# Reshaping a minibinder for dihydrofolate reductase

Dihydrofolate reductase, here from Bacillus subtilis, is the enzyme that reduces dihydrofolate to tetrahydrofolate.

Target sequence: MISFIFAMDANRLIGKDNDLPWHLPNDLAYFKKITSGHSIIMGRKTFESIGRPLPNRKNIVVTSAPDSEFQGCTVVSSLKDVLDICSGPEECFVIGGAQLYTDLFPYADRLYMTKIHHEFEGDRHFPEFDESNWKLVSSEQGTKDEKNPYDYEFLMYEKKNSSKAGGF

Starting binder, a helical design of 76 residues: HPMTAEELRRFAFRAARVAFLNSQPDPESIREARRVLRLLRRMKREVRAEGGDPEKERILDIAIELVEGVLAELEN

Predicted complex (target, then binder):
């Protein structure tokens, strides 16, 4: 079962210079809460930005360079390997970057979207998609405060079509 | 040469975020969070020694607070 988790601004921005253009500690806590105890799937640049495997999660790195060493991670060289690992009922979380979201989007079952109601400057966007294919299952208004100075919400979508696109 | 406020924001917020995401109740995570906290506090002292800058100091205070929260949870 493949879930996506990401935060984006009003214009689908997800990153700037391999980093986040915002500081939103409540979103960090949400990410940690949702992904802990599950597999996380990331590209090489996303792993490099974290620096080491995230604790209490199975860290899966997708890279075309299978000889690369990622201590403490499961390294896979193809999207087919990801689909095979994530074929069971347990949630696997795709955590970025932008190219990995694009490549795995046809196989996504759930979207955990933090929507930040602000416009930031940046260079990476979440792929455009047809929202009519997705059912909003939950929505939670984030708390705006001095530490979290934006309006934002935690949204969870499920894919409306119970059968995935044919072709595992 | 001194970092701009934007460069400092990216560095400080990324360092604090990584400390948060990597945190767990073990000696390595505590040691890493303490290392990050010392770095951010040193940077704040350097900003003050150079005449102060309210925007840079606010950025560092925000990052420091996140890392202090990490240590409070791990040491309890």
């Amino acid at each position: 079962m493949i879930s996506f988790i990401f935060a984006m601004d009003a214009n689908r921005l997800i990153g700037k210079d391999n980093d986040l253009p915002w500081h939103l500690p409540n979103d960090l806590a949400y990410f940690k809460k949702i992904t802990s105890g599950h597999s996380i799937i990331m590209g090489r640049k996303t792993f490099e930005s974290i620096g080491r495997p995230l604790p209490n999660r199975k860290n899966i790195v997708v890279t075309s360079a299978p000889d690369s060493e990622f201590q403490g991670c499961t390294v896979v060289s193809s999207l087919k390997d990801v689909l095979d690992i994530c074929s069971g009922p347990e949630e696997c979380f795709v955590i970025g970057g932008a190219q990995l979201y694009t490549d795995l989007f046809p196989y996504a079952d759930r979207l955990y979207m933090t929507k930040i109601h602000h416009e930031f400057e940046g260079d990476r966007h979440f792929p455009e998609f047809d929202e009519s294919n997705w059912k909003l299952v939950s929505s939670e208004q984030g708390t705006k405060d001095e530490k979290n100075p934006y309006d934002y919400e935690f949204l969870m979508y499920e894919k409306k079509n119970s059968s995935k696109a044919g072709g595992f | 040469h001194p970092m701009t406020a934007e460069e400092l924001r990216r560095f400080a917020f990324r360092a604090a975020r990584v400390a948060f995401l990597n945190s767990q109740p073990d000696p390595e995570s505590i040691r890493e969070a303490r290392r990050v906290l010392r770095l951010l506090r040193r940077m704040k002292r350097e900003v003050r020694a150079e005449g102060g800058d309210p925007e840079k100091e606010r950025i560092l205070d925000i990052a420091i607070e996140l890392v202090e929260g990490v240590l409070a949870e791990l040491e309890n």

The site on the target spanned a loop from Lys16 to His23, a helix carrying Pro25, Leu28 and Lys32, the stretch from Glu48 to Arg57, and Lys147. The binder met it mainly through helix 1, with further contacts from the following loop and helix 3.

All structures here were predicted, and the binding outcomes were computed from them rather than measured. Each variant was built on the current lead, initially the starting design, and compared with it.

## 1. Glu28 to Gln and Leu66 to Arg

Changing Glu28 to Gln in helix 2 and Leu66 to Arg in helix 3 greatly reduced predicted binding. Glu28 had grazed target Arg52, and Leu66 had brushed target His23, Pro25 and Leu28. The variant could not be placed reliably. Arginine may have suited that largely nonpolar patch poorly, but either substitution could have been responsible.

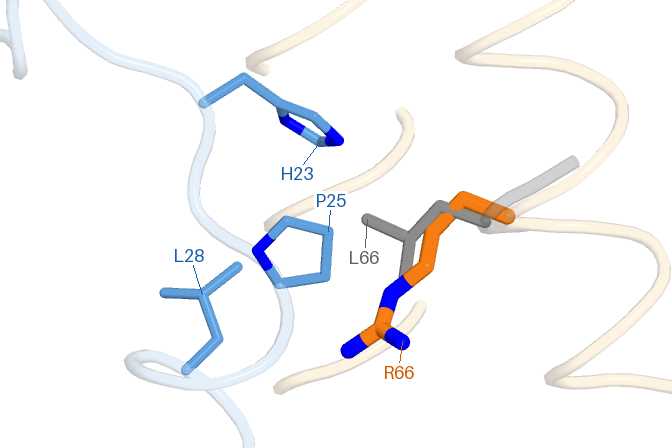
Leu66 to Arg, with the old side chain in gray, the new one in orange, and target His23, Pro25 and Leu28 in blue. The close-ups each come from a single predicted structure, whose polar contacts are dashed; only those that persist from model to model count as bonds in the text.

## 2. Arg17 to Phe and Ile62 to Ala

Together, Arg17 to Phe and Ile62 to Ala were predicted to be very harmful. Arg17, in helix 1, had formed a salt bridge with target Asp19 and rested against Leu20 and Leu28, while Ile62, in helix 3, had touched target His23. No dependable binding arrangement remained. Losing the charge pair was a plausible but unproven cause.

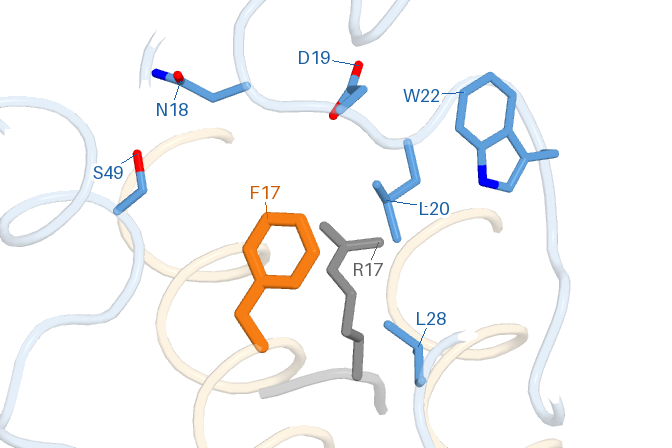
Arg17 to Phe near target Asp19, Leu20 and Leu28.

## 3. Ser23 to Pro and Arg34 to Glu

With Ser23 to Pro and Arg34 to Glu, predicted binding fell sharply. Loop residue Ser23 had hydrogen-bonded to target Lys32 through both backbone and side chain, whereas Arg34, in helix 2, had no consistent partner. Proline removes the hydroxyl and constrains the backbone, which might explain the variant's uncertain placement, although the charge reversal could also have contributed.

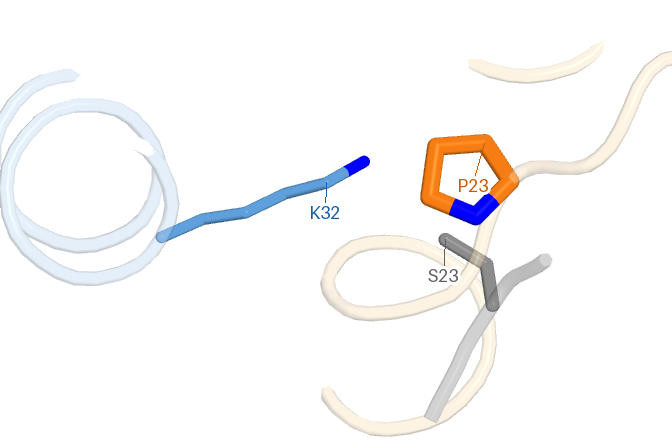
Ser23 to Pro beside target Lys32.

## 4. Leu66 to Tyr

Leu66 to Tyr was predicted to strengthen binding, and this variant became the current lead. Where leucine had only skimmed target His23, Pro25 and Leu28, tyrosine settled against them. Its broad ring probably covered a surface that the smaller side chain could hardly reach.

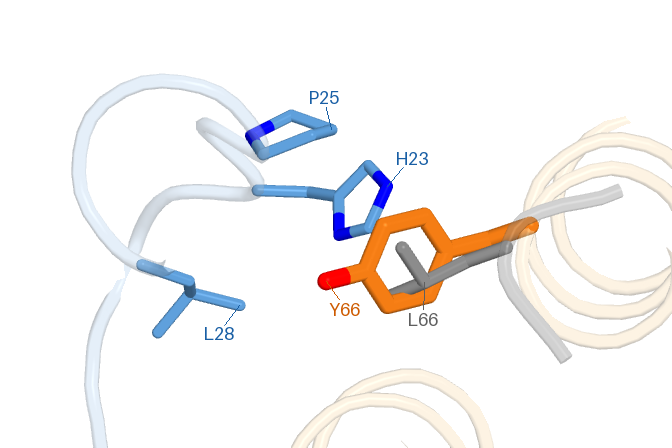
Leu66 to Tyr beside target His23, Pro25 and Leu28.

## 5. Glu65 to Tyr

Next door in helix 3, Glu65 to Tyr reduced predicted binding. Glutamate had made only glancing contact with target Lys147 in the current lead, while tyrosine lay against it and formed a hydrogen bond. These added contacts did not explain the decline.

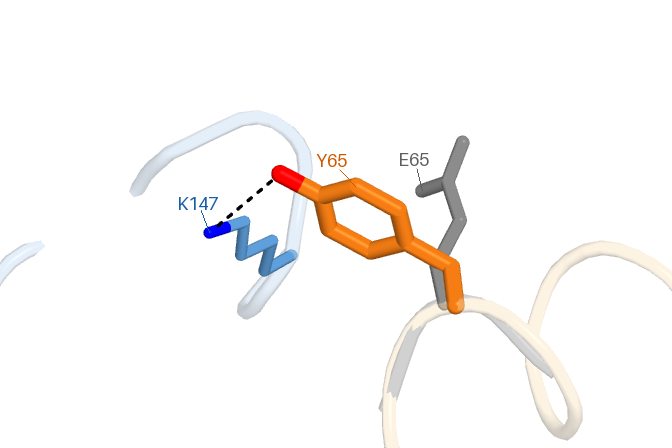
Glu65 to Tyr near target Lys147.

## 6. Phe13 to Tyr and Val18 to Asn

Two helix 1 substitutions, Phe13 to Tyr and Val18 to Asn, improved predicted binding and were carried forward. Either ring at position 13 rested on target His23. Valine had scarcely reached target Ser49 and Ile50, but asparagine hydrogen-bonded to their backbones and nestled against Ile50. Its amide suits exposed backbone groups, though neither substitution was tested alone.

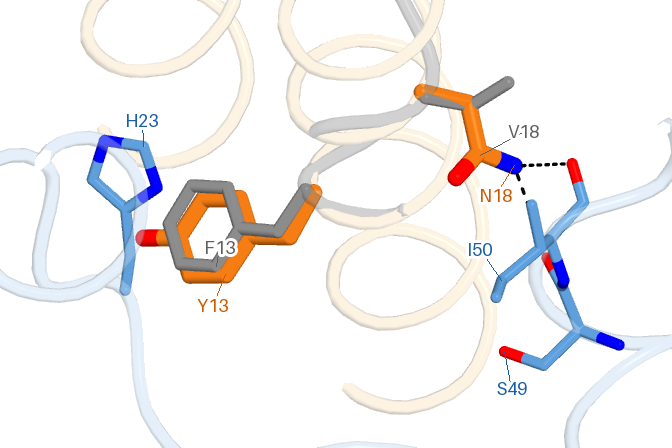
Val18 to Asn and Phe13 to Tyr with target His23, Ser49 and Ile50.

## 7. Glu65 to Asp

Shortening Glu65 to Asp left predicted binding essentially unchanged, so the current lead stayed. Glu65 now formed a salt bridge with target Lys147, and aspartate, carrying the same charge, preserved it.

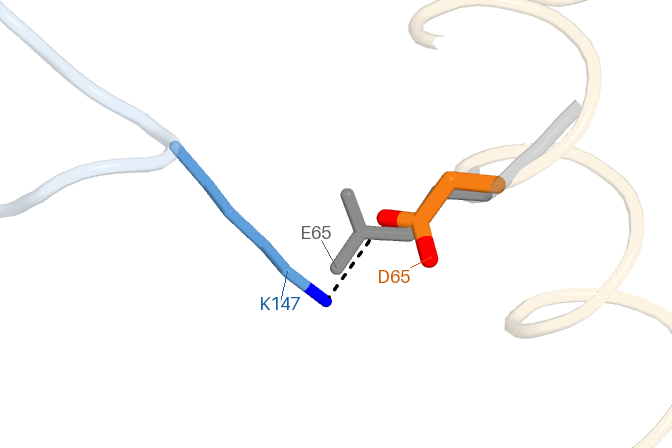
Glu65 to Asp beside target Lys147.

## 8. Asn22 to Glu

Asn22 to Glu, at the end of helix 1, was predicted to weaken binding. Asparagine had leaned on target Arg52, and glutamate kept that contact while adding a salt bridge and a backbone hydrogen bond. The pairing looked attractive, leaving the loss unexplained.

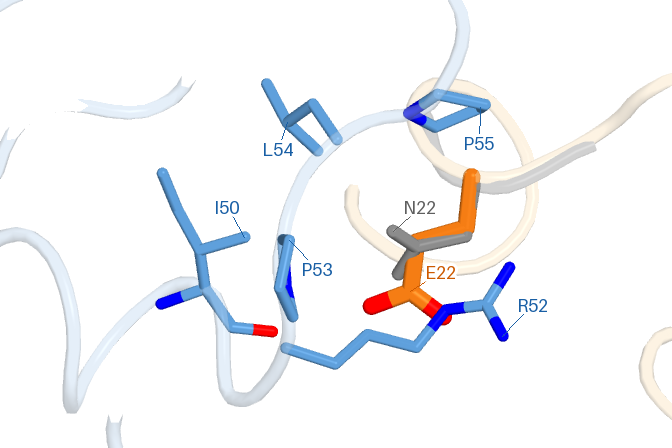
Asn22 to Glu near target Arg52, Pro53 and Leu54.

## 9. Tyr66 to Glu

Predicted binding dropped steeply on changing Tyr66 to Glu. Glutamate hydrogen-bonded to target His23 and still touched Pro25, but lost tyrosine's contact with Leu28. A charge was probably a poor replacement for a ring on this patch, although contacts also shifted elsewhere.

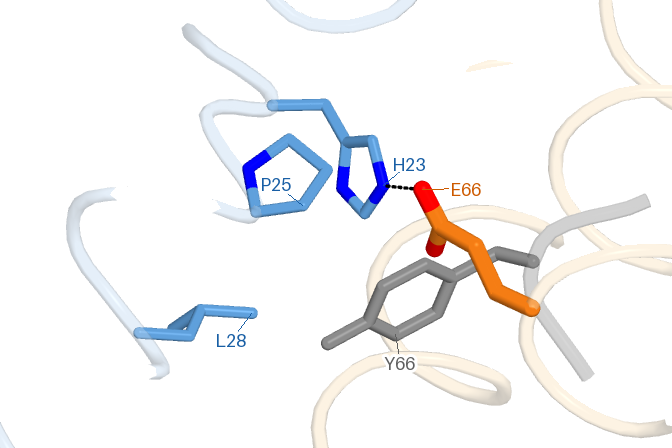
Tyr66 to Glu with target His23, Pro25 and Leu28.

## 10. Tyr66 to Phe

Tyr66 to Phe was predicted to be slightly helpful and entered the current lead. Phenylalanine covered target His23, Pro25 and Leu28 as tyrosine had. This suggested that the ring did the useful work and the hydroxyl was dispensable.

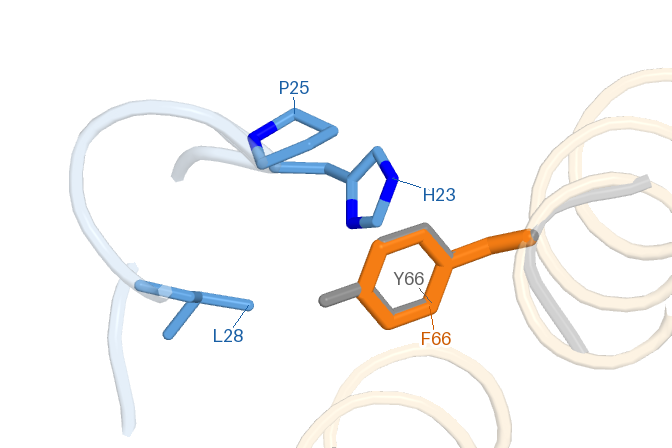
Tyr66 to Phe near target His23, Pro25 and Leu28.

## 11. Phe20 to Lys

In helix 1, Phe20 to Lys was predicted to weaken binding severely. Phenylalanine had lain against target Leu28, Ala29 and Lys32, with a backbone hydrogen bond to the last. With lysine, the binder had no trustworthy position. Replacing a nonpolar ring with a positive charge beside target Lys32 probably cost packing and added repulsion.

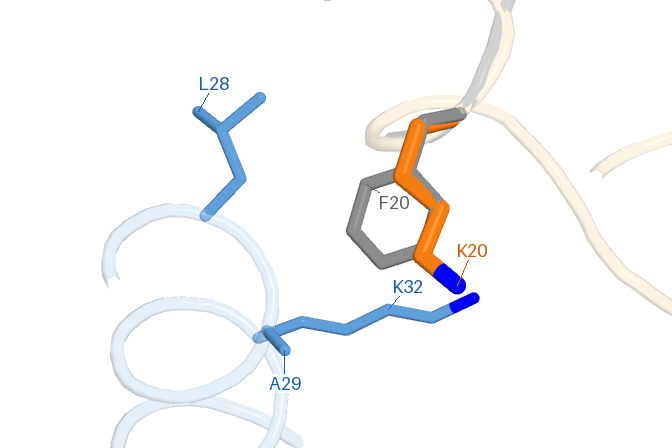
Phe20 to Lys beside target Leu28, Ala29 and Lys32.

## 12. Phe20 to Gln and Glu32 to Asp

Combining Phe20 to Gln with Glu32 to Asp greatly reduced predicted binding. The pair removed the ring from target Leu28, Ala29 and Lys32 and shortened a helix 2 side chain that had formed a salt bridge with target Arg52. The resulting complex was too uncertain to reveal new contacts or separate the effects.

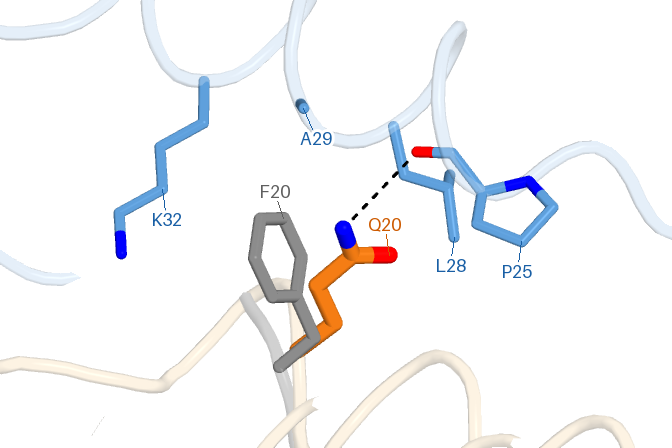
Phe20 to Gln near target Pro25, Leu28, Ala29 and Lys32.

## 13. Ala19 to Met and Phe20 to Gln

Ala19 to Met with Phe20 to Gln was predicted to be very harmful. Position 19 made no stable target contact before or after. Gln20 touched target Leu28 and hydrogen-bonded to the Pro25 backbone, but gave up Ala29 and Lys32. Alongside the previous two variants, this pointed to the missing ring, without excluding an effect of methionine.

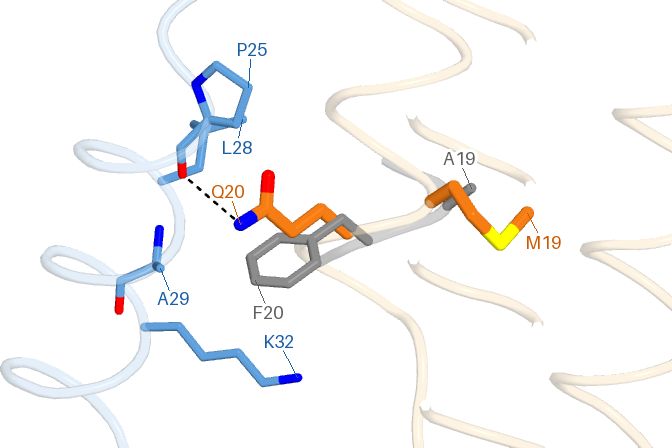
Phe20 to Gln and Ala19 to Met with target Pro25, Leu28, Ala29 and Lys32.

## 14. Tyr13 to Trp and Phe66 to Thr

Pairing Tyr13 to Trp with Phe66 to Thr reduced predicted binding. Tryptophan kept the contact with target His23 and also reached Trp22. Threonine hydrogen-bonded to target His23 but left Pro25 and Leu28 uncovered. That loss fitted the apparent preference for a ring at position 66, though tryptophan may have shared the blame.

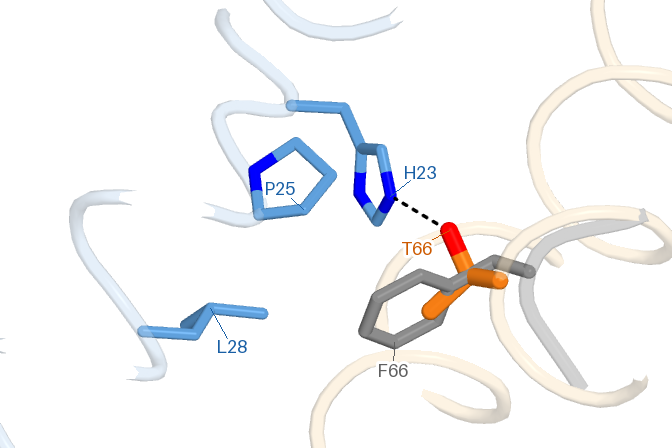
Phe66 to Thr beside target His23, Pro25 and Leu28.

## 15. Ile62 to Arg

Ile62 to Arg was predicted to be harmless but was not retained. Isoleucine had sat against target His23, whereas arginine only grazed it. Close packing from this position therefore seemed optional.

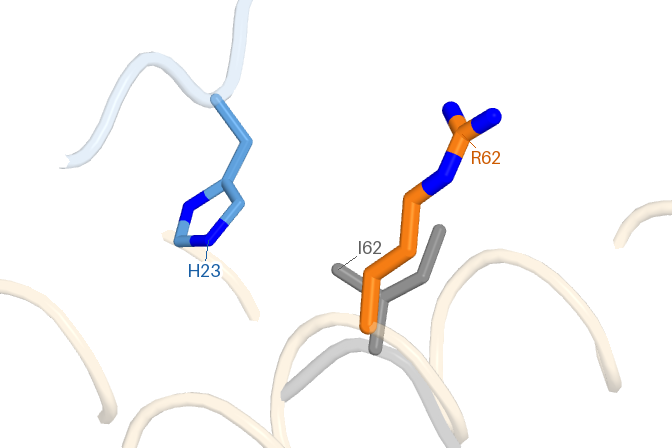
Ile62 to Arg near target His23.

## 16. Leu21 to Gln

Changing Leu21 to Gln in helix 1 caused a large reduction in predicted binding. Both side chains contacted target Phe31, and glutamine added hydrogen bonds with the target's Leu28 backbone and Arg57. These probably failed to repay the cost of taking a polar amide out of water and into hydrophobic surroundings.

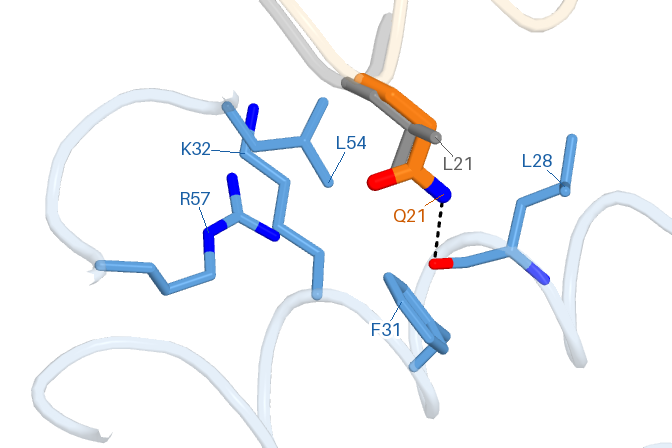
Leu21 to Gln among target Leu28, Phe31, Leu54 and Arg57.

## 17. Glu65 to Ala

After trimming Glu65 to Ala, predicted binding was about the same, and the current lead kept glutamate. Alanine lost the salt bridge to target Lys147 and found no other partner, suggesting that this charge pair contributed little.

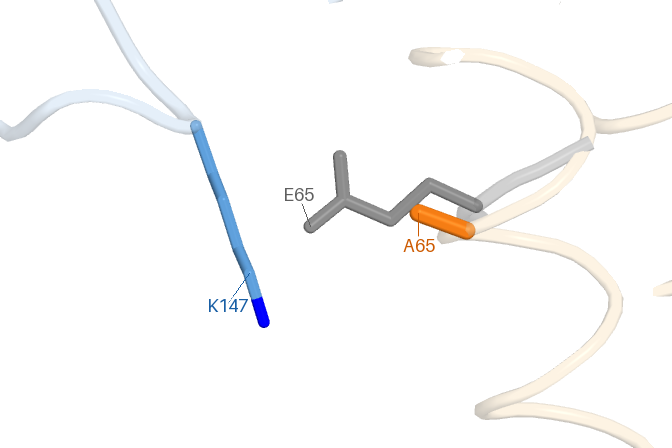
Glu65 to Ala with target Lys147.

## 18. Glu6 to Asp and Gln24 to Glu

Glu6 to Asp and Gln24 to Glu together left predicted binding roughly unchanged, and neither was adopted. In helix 1, aspartate preserved the salt bridge to target Lys16. In the loop, glutamate stayed against target Pro55 and added a hydrogen bond to Asn56. Both positions appeared tolerant, unless opposing effects cancelled.

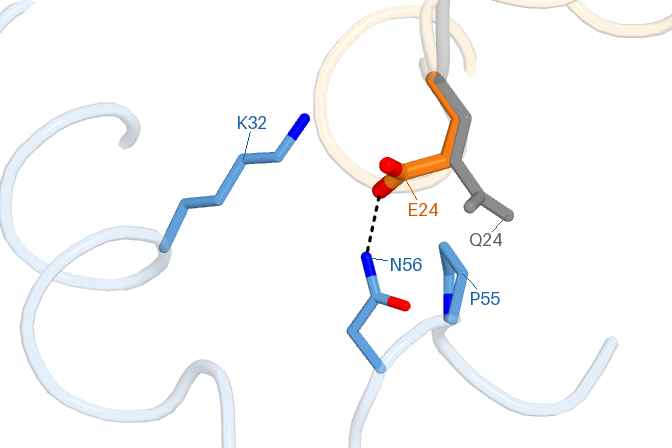
Gln24 to Glu near target Lys32, Pro55 and Asn56.

## 19. Arg14 to Tyr

Arg14 to Tyr, in helix 1, was predicted to weaken binding greatly. Arginine had rested against target Asp19 and Ser49, forming a salt bridge with the aspartate. Tyrosine merely brushed target Ser49, Ile50 and Gly51. Binder Arg9 and Arg10 paired with target Asp19 instead, but apparently could not replace arginine's fit at position 14.

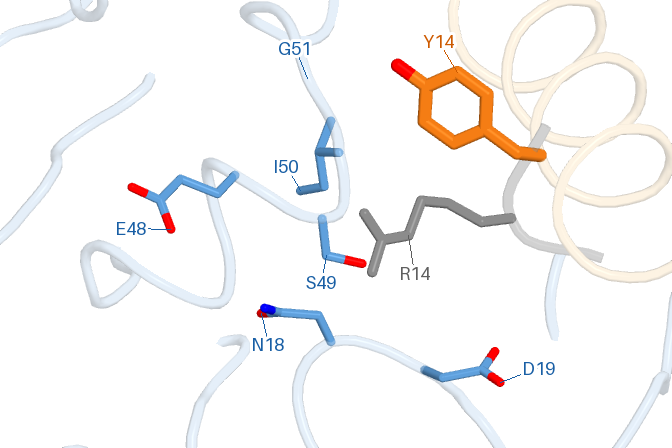
Arg14 to Tyr near target Asp19, Ser49, Ile50 and Gly51.

## What this target wants from a binder

The best design was variant 10, which carried Phe13 to Tyr, Val18 to Asn and, by way of tyrosine, Leu66 to Phe. Its predicted binding was greatly improved over the start, and its interface was modelled with confidence.

Final sequence: HPMTAEELRRFAYRAARNAFLNSQPDPESIREARRVLRLLRRMKREVRAEGGDPEKERILDIAIEFVEGVLAELEN

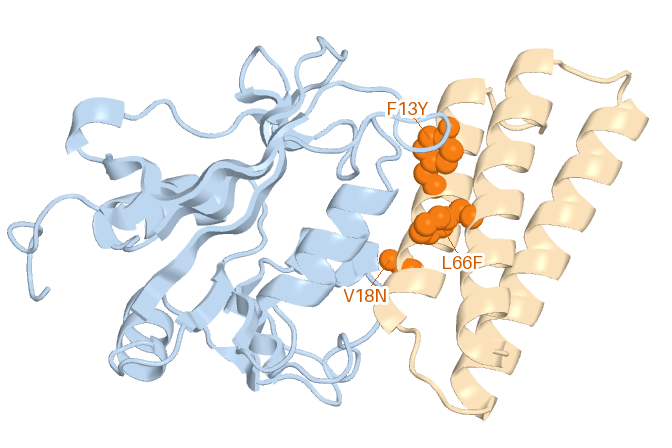
The final complex, with the target in pale blue, the binder in pale orange and side chains that differ from the start as orange spheres.

The predictions favored nonpolar side chains at three binder positions: Phe20 against target Leu28, Ala29 and Lys32, Leu21 against target Phe31, and an aromatic ring at 66 across target His23, Pro25 and Leu28. They also favored Arg14 facing target Asp19. Support for Arg17, Ser23 and the combination of binder Tyr13 and Asn18 came only from paired substitutions, so their individual roles were less certain.

Binder position 62 tolerated arginine, and 65 accepted aspartate or alanine, though not tyrosine. The predictions argued against glutamate at 22, tyrosine at 14 and, most consistently, trading the hydrophobic packing at 20, 21 or 66 for charged or nonaromatic polar side chains, even when those offered new hydrogen bonds.